Substitutions in a nanobody modelled against an archaeal acylphosphatase

The starting design is a 126-residue nanobody (VHH) set against acylphosphatase from Candidatus Altiarchaeales archaeon HGW-Altiarchaeales-1. Every structure and binding outcome here is computed rather than measured.

Target: MYKIKIKGIVQGVGFRPFIYRECVKRNLNGYVKNTGEGVEVVIDDDIENFTEILKGEIPPLARIESYEIFDLNETDKFNGFKILESSEGKGISFVPADAL

Starting design: QVQLVESGGGSVQAGGSLRLSCAASGNIGIIEFMGWFRQAPGKEREGVAALDKDGTLLYYADSVKGRFTVSLDNAKNTVYLQMNSLKPEDTALYYCAATVGTGVRGLLNPRRYDYWGQGTQVTVSA

A model of the two together, with the target as the first chain:
Amino acid sequence: MYKIKIKGIVQGVGFRPFIYRECVKRNLNGYVKNTGEGVEVVIDDDIENFTEILKGEIPPLARIESYEIFDLNETDKFNGFKILESSEGKGISFVPADAL
Amino acid sequence: QVQLVESGGGSVQAGGSLRLSCAASGNIGIIEFMGWFRQAPGKEREGVAALDKDGTLLYYADSVKGRFTVSLDNAKNTVYLQMNSLKPEDTALYYCAATVGTGVRGLLNPRRYDYWGQGTQVTVSA
Repeated sequence: MYKIKIKGIVQGVGFRPFIYRECVKRNLNGYVKNTGEGVEVVIDDDIENFTEILKGEIPPLARIESYEIFDLNETDKFNGFKILESSEGKGISFVPADAL
Repeated sequence: QVQLVESGGGSVQAGGSLRLSCAASGNIGIIEFMGWFRQAPGKEREGVAALDKDGTLLYYADSVKGRFTVSLDNAKNTVYLQMNSLKPEDTALYYCAATVGTGVRGLLNPRRYDYWGQGTQVTVSA
């Protein structure tokens, strides 16, 4: 399980819907949400496939200044990929994901 | 071949700051990632920080997160390690390293790295 913290011009520019669409297309499971510092993504596997999204064509108003990868050393799995509200994720213990 | 030369090591008191530099030369176009490693006396070499060739992906060991910053100056082919809030346990010989491998896993693992500098000593006194 990986957490990716993305900094830059990534809020209010269509970035979260973009991450959602690319993750669904690639069968990456997890979530994306806004944070005080940018955008947080969590995926349960395949970090290499995820980083290809960030190297591709991002929304025209978005800018990635940097991103950091954290290995959470967890084996739990998500069902599907979701966009979360900024306050979500606290107290979520791998709730059943919707098939979006 | 790739050559890496570290500089900027020295002695500081706890709470102080140092900035390490790593100048890369030779066939640097093959490099995918660069990293900083350290080895304290009697300990194994450990990863400190890493970045990709564009300076966009950043990776830090938990022990230095929030205190150290890695960065790249493409015009000078130089990687920096800014070390703030230094502690006695940061005392080590610091190495710059480079790899041609393309995966983003294990970037703090010394076994991933093909090219190494000579090291620069950092000493932090209480």

Numbering is sequential along each chain and follows no antibody scheme. Residues belong to the binder unless marked as the target's.

CDR2 lies along a target strand, where T56 and L58 form backbone hydrogen bonds with target Y67, and L57 and Y59 rest against target I69. In the framework, Y60 touches target E68 and K65 forms a salt bridge with it. From CDR3, V104 and R105 reach a target helix. Each design is compared with the parent sequence, the best so far, and its substitutions are kept only if it improves on that parent.

Design 1. L58I and R105G replace a leucine touching target S66 and an arginine touching target I47. Is any binding penalty predicted? Result: Yes, a large one, and the binder has no reliable placement. Branching near the backbone could disturb the strand, or glycine could loosen CDR3, but the two effects cannot be separated.

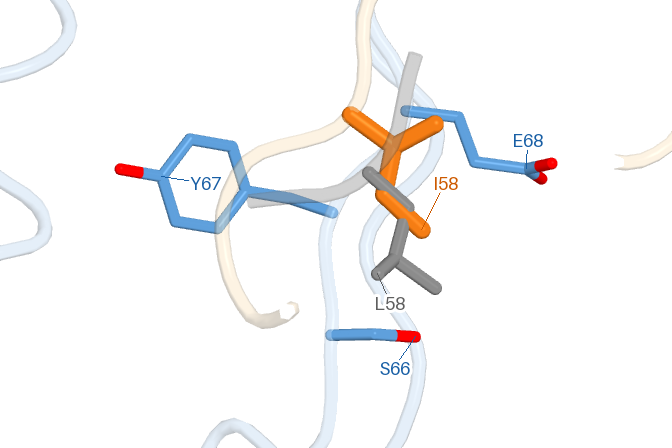
L58I is shown near target S66, Y67 and E68, with the old side chain gray, the new one orange and target residues blue. These views use one predicted model apiece and draw its polar contacts as dashes; the text counts only contacts that most of the models share.

Design 2. L58Y alone puts an aromatic ring where leucine meets target S66 and pairs with the backbone of target Y67. Does it make a weaker predicted binder? Result: Yes, a far weaker one, with no dependable pose. The ring may be awkward to accommodate beside the paired strands.

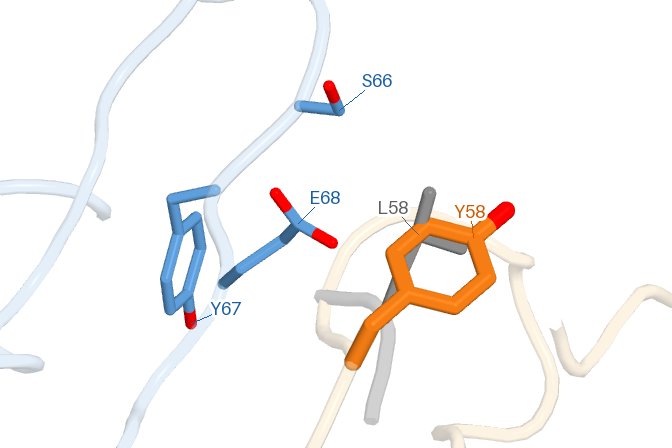
L58Y is shown with target S66, Y67 and E68.

Design 3. Y59R exchanges the ring lying on target I69 for a flexible, charged chain. Would it be expected to raise or lower binding? Result: Lower it sharply, most likely. The complex becomes uncertain, perhaps because arginine covers the nonpolar isoleucine less well than tyrosine does.

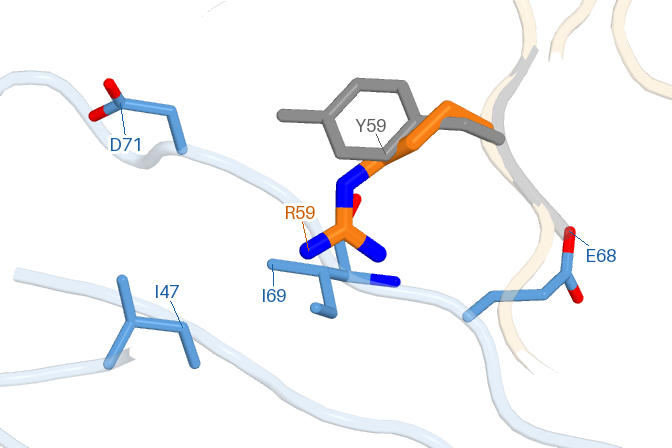
Y59R is laid onto the earlier design's pose, beside target I47, E68, I69 and D71.

Design 4. L57Q makes a contact with target Y67 and I69 polar, while R105L removes the charge beside target I47. Does modelled binding drop? Result: Yes, steeply, and no convincing pose emerges. Losing leucine's nonpolar packing at 57 is a plausible cause, although either substitution could be responsible.

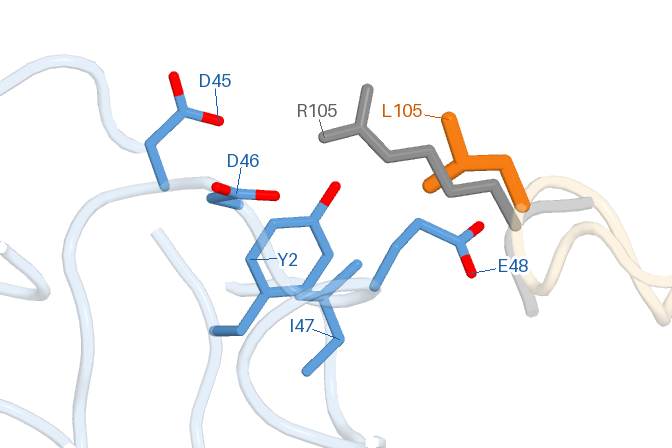
R105L is laid onto the earlier design's pose, near target Y2, D45, D46, I47 and E48.

Design 5. L58R replaces the leucine against target S66, and G103K adds a side chain where glycine only grazes target E48. Would the pair be a step backward? Result: No, a large step forward in predicted binding, and both enter the parent sequence. R58 makes backbone hydrogen bonds with target Y67 and I69, and K103 lies against target E48. Y59 gains packing and a hydrogen bond with target D71, and Y60 pairs with the backbone of target I69. Meanwhile, V104 loses its packing against target E48, as does R105 against target I47. Longer strand pairing and positive charge near an acidic surface probably help, but neither substitution can take sole credit.

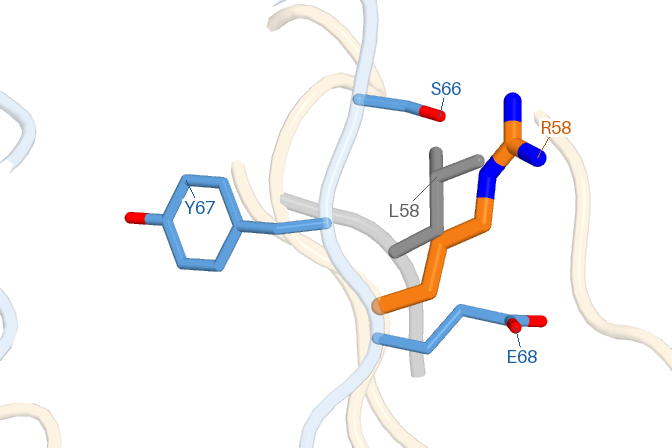
L58R is shown alongside target S66, Y67 and E68.

Design 6. T56V removes the hydroxyl from a residue touching target Y67, and L57I reshapes the side chain on target Y67 and I69. Is there a computed binding penalty? Result: Yes, a heavy one, leaving the binder's position unresolved. Both substitutions are conservative, which suggests that at least one of these sites is sensitive to fine detail.

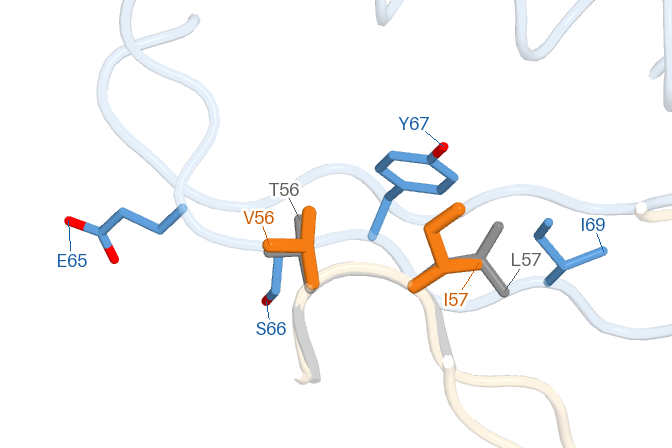
T56V and L57I are shown with target E65, S66, Y67 and I69.

Design 7. R58G strips the side chain from a residue paired with target Y67 and I69, and K103S shortens the one against target E48. Is the binder predicted to be weaker? Result: Yes, much weaker, with no trustworthy pose. Losing both positive charges may matter, as may glycine's flexibility within a strand.

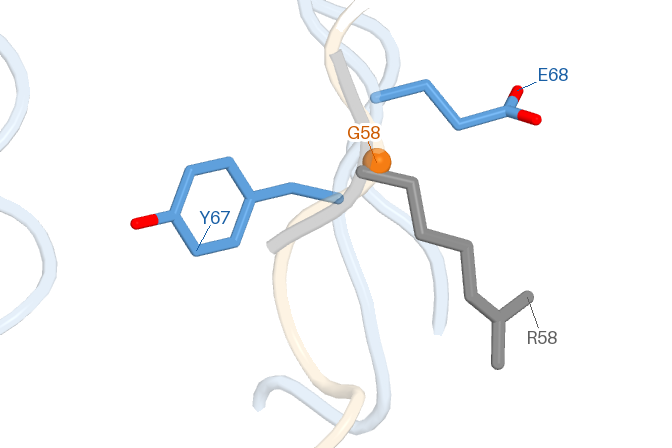
R58G is shown beside target Y67 and E68.

Design 8. Y59F removes the hydroxyl from the tyrosine bonded to target D71, and K103H replaces the lysine on target E48. Should binding be expected to rise or fall? Result: Fall a long way, most likely. F59 touches target Y2, I69 and D71 but lacks the hydrogen bond, while H103 scarcely reaches target E48. Either loss could explain the decline.

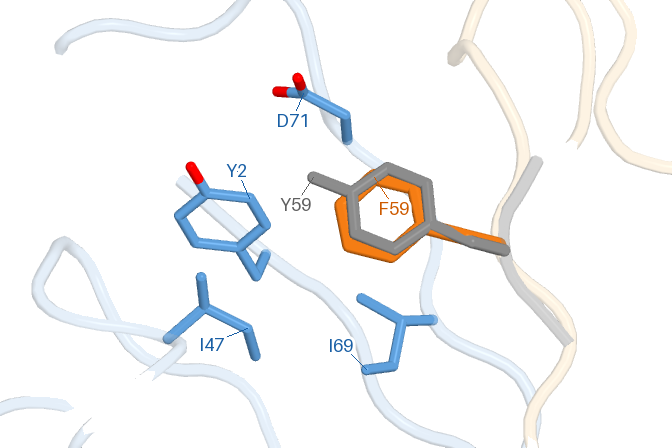
Y59F is shown among target Y2, I47, I69 and D71.

Design 9. V104A trims the valine that sits on target I47 and T51 and bonds through its backbone to target E48. Does predicted binding drop? Result: Yes, greatly, and the binder finds no clear placement. Alanine is probably too small to cover this patch of helix.

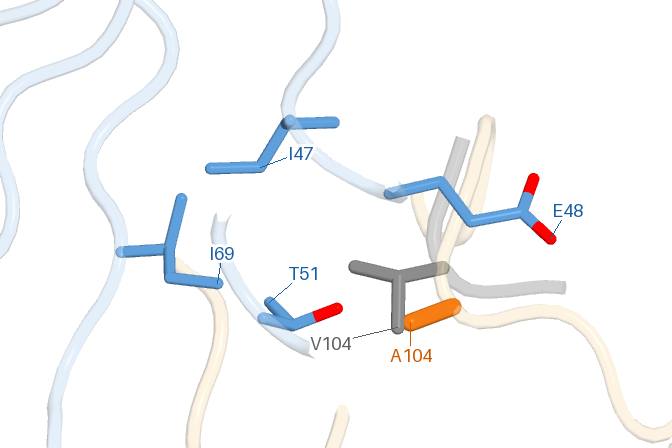
V104A is shown with target I47, E48, T51 and I69.

Design 10. D52N neutralizes a CDR2 aspartate that has no lasting contact with the target. Would it set the binder back? Result: No, modelled binding improves, and N52 joins the parent sequence. It makes no lasting contact either, and T56 loses its packing against target Y67, so the contacts do not explain the gain. Reduced repulsion from the acidic target face is one possibility.

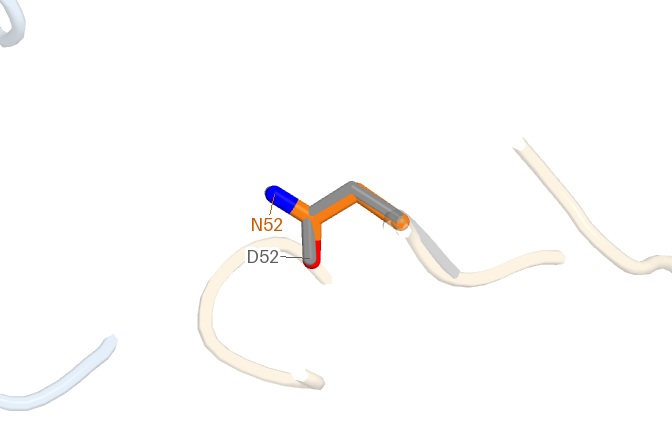
D52N is shown with no target residue close enough to draw.

Design 11. K103L swaps the lysine against target E48 for an uncharged, branched side chain. Does it carry a predicted binding penalty? Result: Yes, a severe one, and the pose becomes unreliable. This single substitution shows that lysine matters in this parent, probably because its reach and charge suit the glutamate.

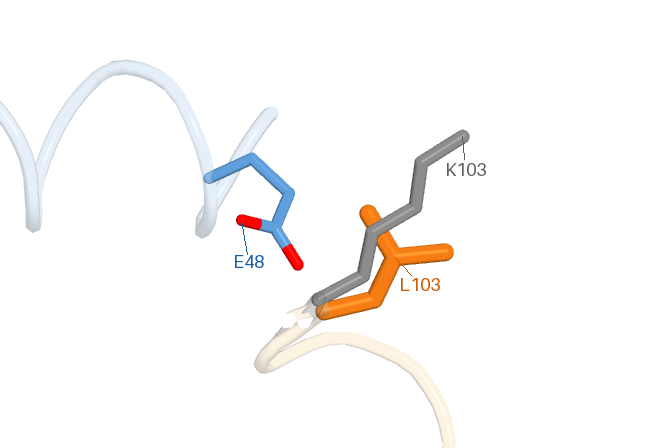
K103L is shown next to target E48.

Design 12. T56P puts proline where threonine makes a backbone hydrogen bond with target Y67. Does it weaken computed binding? Result: Yes, by a wide margin. P56 keeps that bond and touches target S66 and Y67. Elsewhere, D62 loses its backbone bond with target D71 and its contact with target L72, and R105 loses a salt bridge with target D46. Proline's rigid ring may shift the binder enough to break these distant contacts.

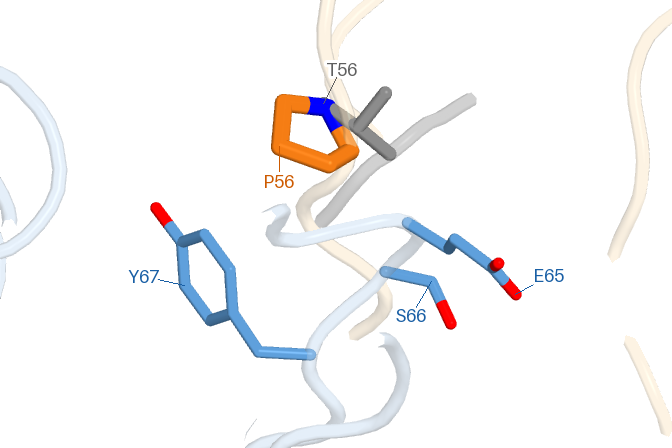
T56P is shown with target E65, S66 and Y67.

Design 13. Y59W enlarges the residue that rests on target I69 and D71 and hydrogen-bonds to the latter. Is it expected to raise or lower binding? Result: Lower it greatly, most likely. W59 retains only the contact with target I69, suggesting that an aromatic ring is not enough without tyrosine's shape and hydroxyl.

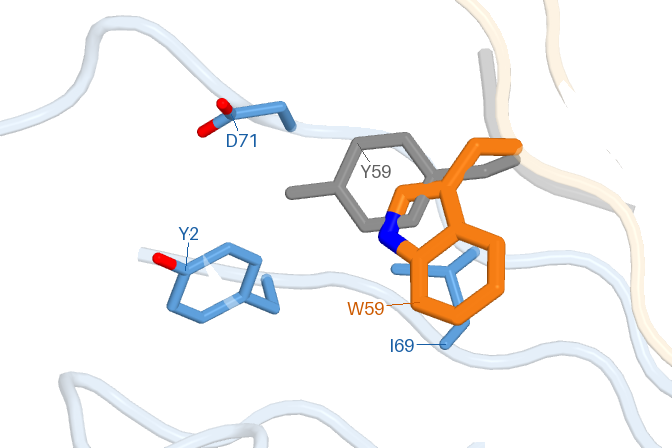
Y59W is shown near target Y2, I69 and D71.

Design 14. R58Y replaces the arginine whose backbone pairs with target Y67 and I69. Does binding drop in the prediction? Result: Yes, it drops. Y58 preserves both backbone bonds and leans on target E68. With the pairing intact, the loss may reflect the missing positive charge near that glutamate.

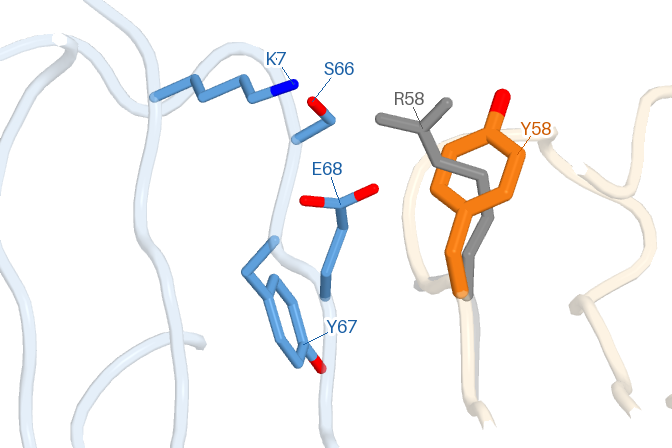
R58Y is shown with target K7, S66, Y67 and E68.

Design 15. T102D introduces a negative charge at a CDR3 position that only brushes target E48. Would that be a step backward? Result: No, it is a predicted step forward, and D102 enters the parent sequence. It has no persistent target contact, so the contacts offer no explanation. An effect on the loop's shape is conceivable, and the gain argues against a simple rule that more positive charge is always better.

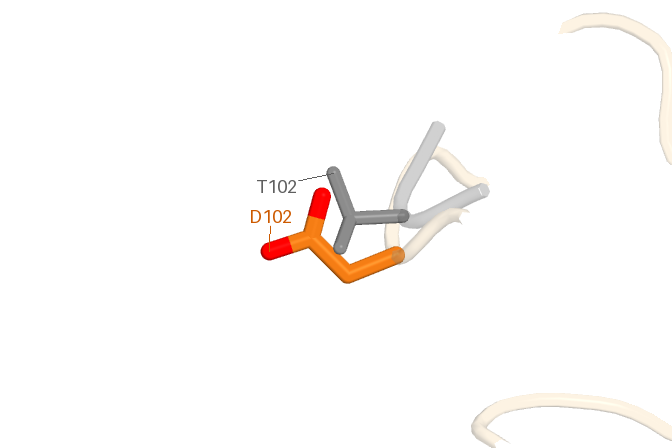
T102D is shown with no target residue near enough to draw.

Design 16. V104L lengthens the side chain on target I47 and T51 by one carbon. Is any binding penalty expected? Result: Yes, a large one. L104 keeps both contacts and the backbone bond to target E48, so the cause is not evident from them. Taken with V104A, this suggests a close fit to valine's size and shape.

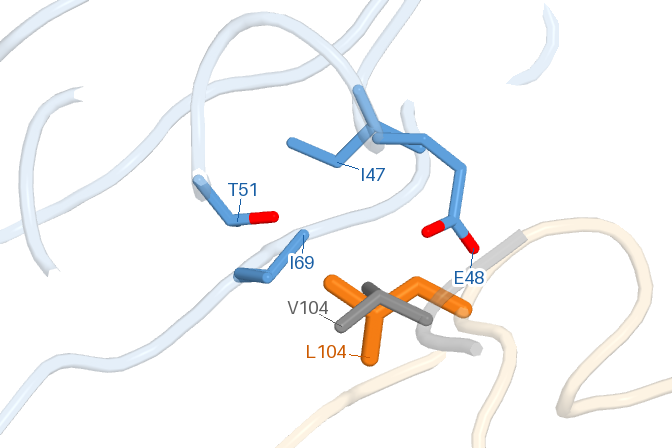
V104L is shown beside target I47, E48, T51 and I69.

Design 17. Y59L removes both ring and hydroxyl from the residue contacting target I69 and D71. Does it make a weaker modelled binder? Result: Yes, a far weaker one, without a settled pose. Leucine probably cannot reproduce tyrosine's combination of broad packing and a polar tip.

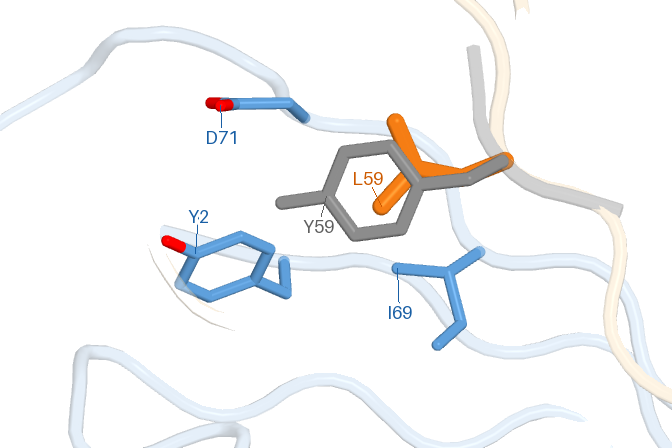
Y59L is shown with target Y2, I69 and D71.

The best overall is design 15, which carries D52N, L58R, T102D and G103K. It is predicted to bind far better than the starting design, and its interface is modelled with confidence.

Final design: QVQLVESGGGSVQAGGSLRLSCAASGNIGIIEFMGWFRQAPGKEREGVAALNKDGTLRYYADSVKGRFTVSLDNAKNTVYLQMNSLKPEDTALYYCAATVGDKVRGLLNPRRYDYWGQGTQVTVSA

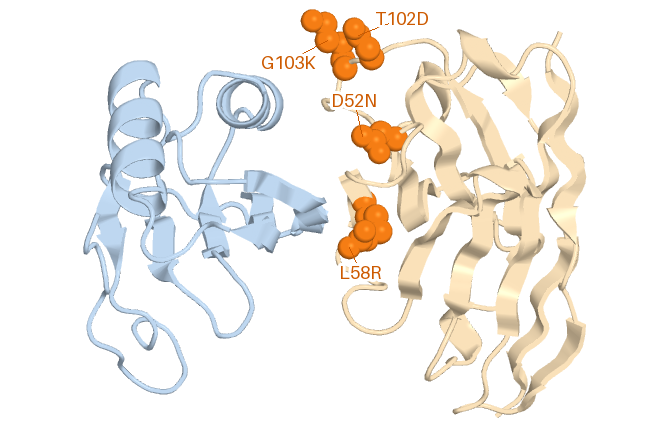
The whole final complex is shown with the target pale blue, the binder pale orange and the side chains that differ from the start as orange spheres.

What does this target want from a binder? The predictions favor extended backbone pairing with its strand: T56 with target Y67, R58 with target Y67 and I69, Y60 with target I69 and D71, and D62 with target D71. Along this stretch they favor tyrosine at 59, to cover target I69 and hydrogen-bond to target D71. They prefer arginine to tyrosine at 58, beside target E68, despite the like charge of nearby target K7. L57 supplies nonpolar packing, although it is never varied alone.

At the target helix, the predictions favor a long, positive lysine at 103 against target E48, and a compact valine at 104 on target I47 and T51. Away from direct contact, they prefer asparagine at 52 and aspartate at 102, for uncertain reasons. They argue against proline at 56, tyrosine at 58, arginine, tryptophan or leucine at 59, leucine at 103, and either shrinking V104 to alanine or enlarging it to leucine.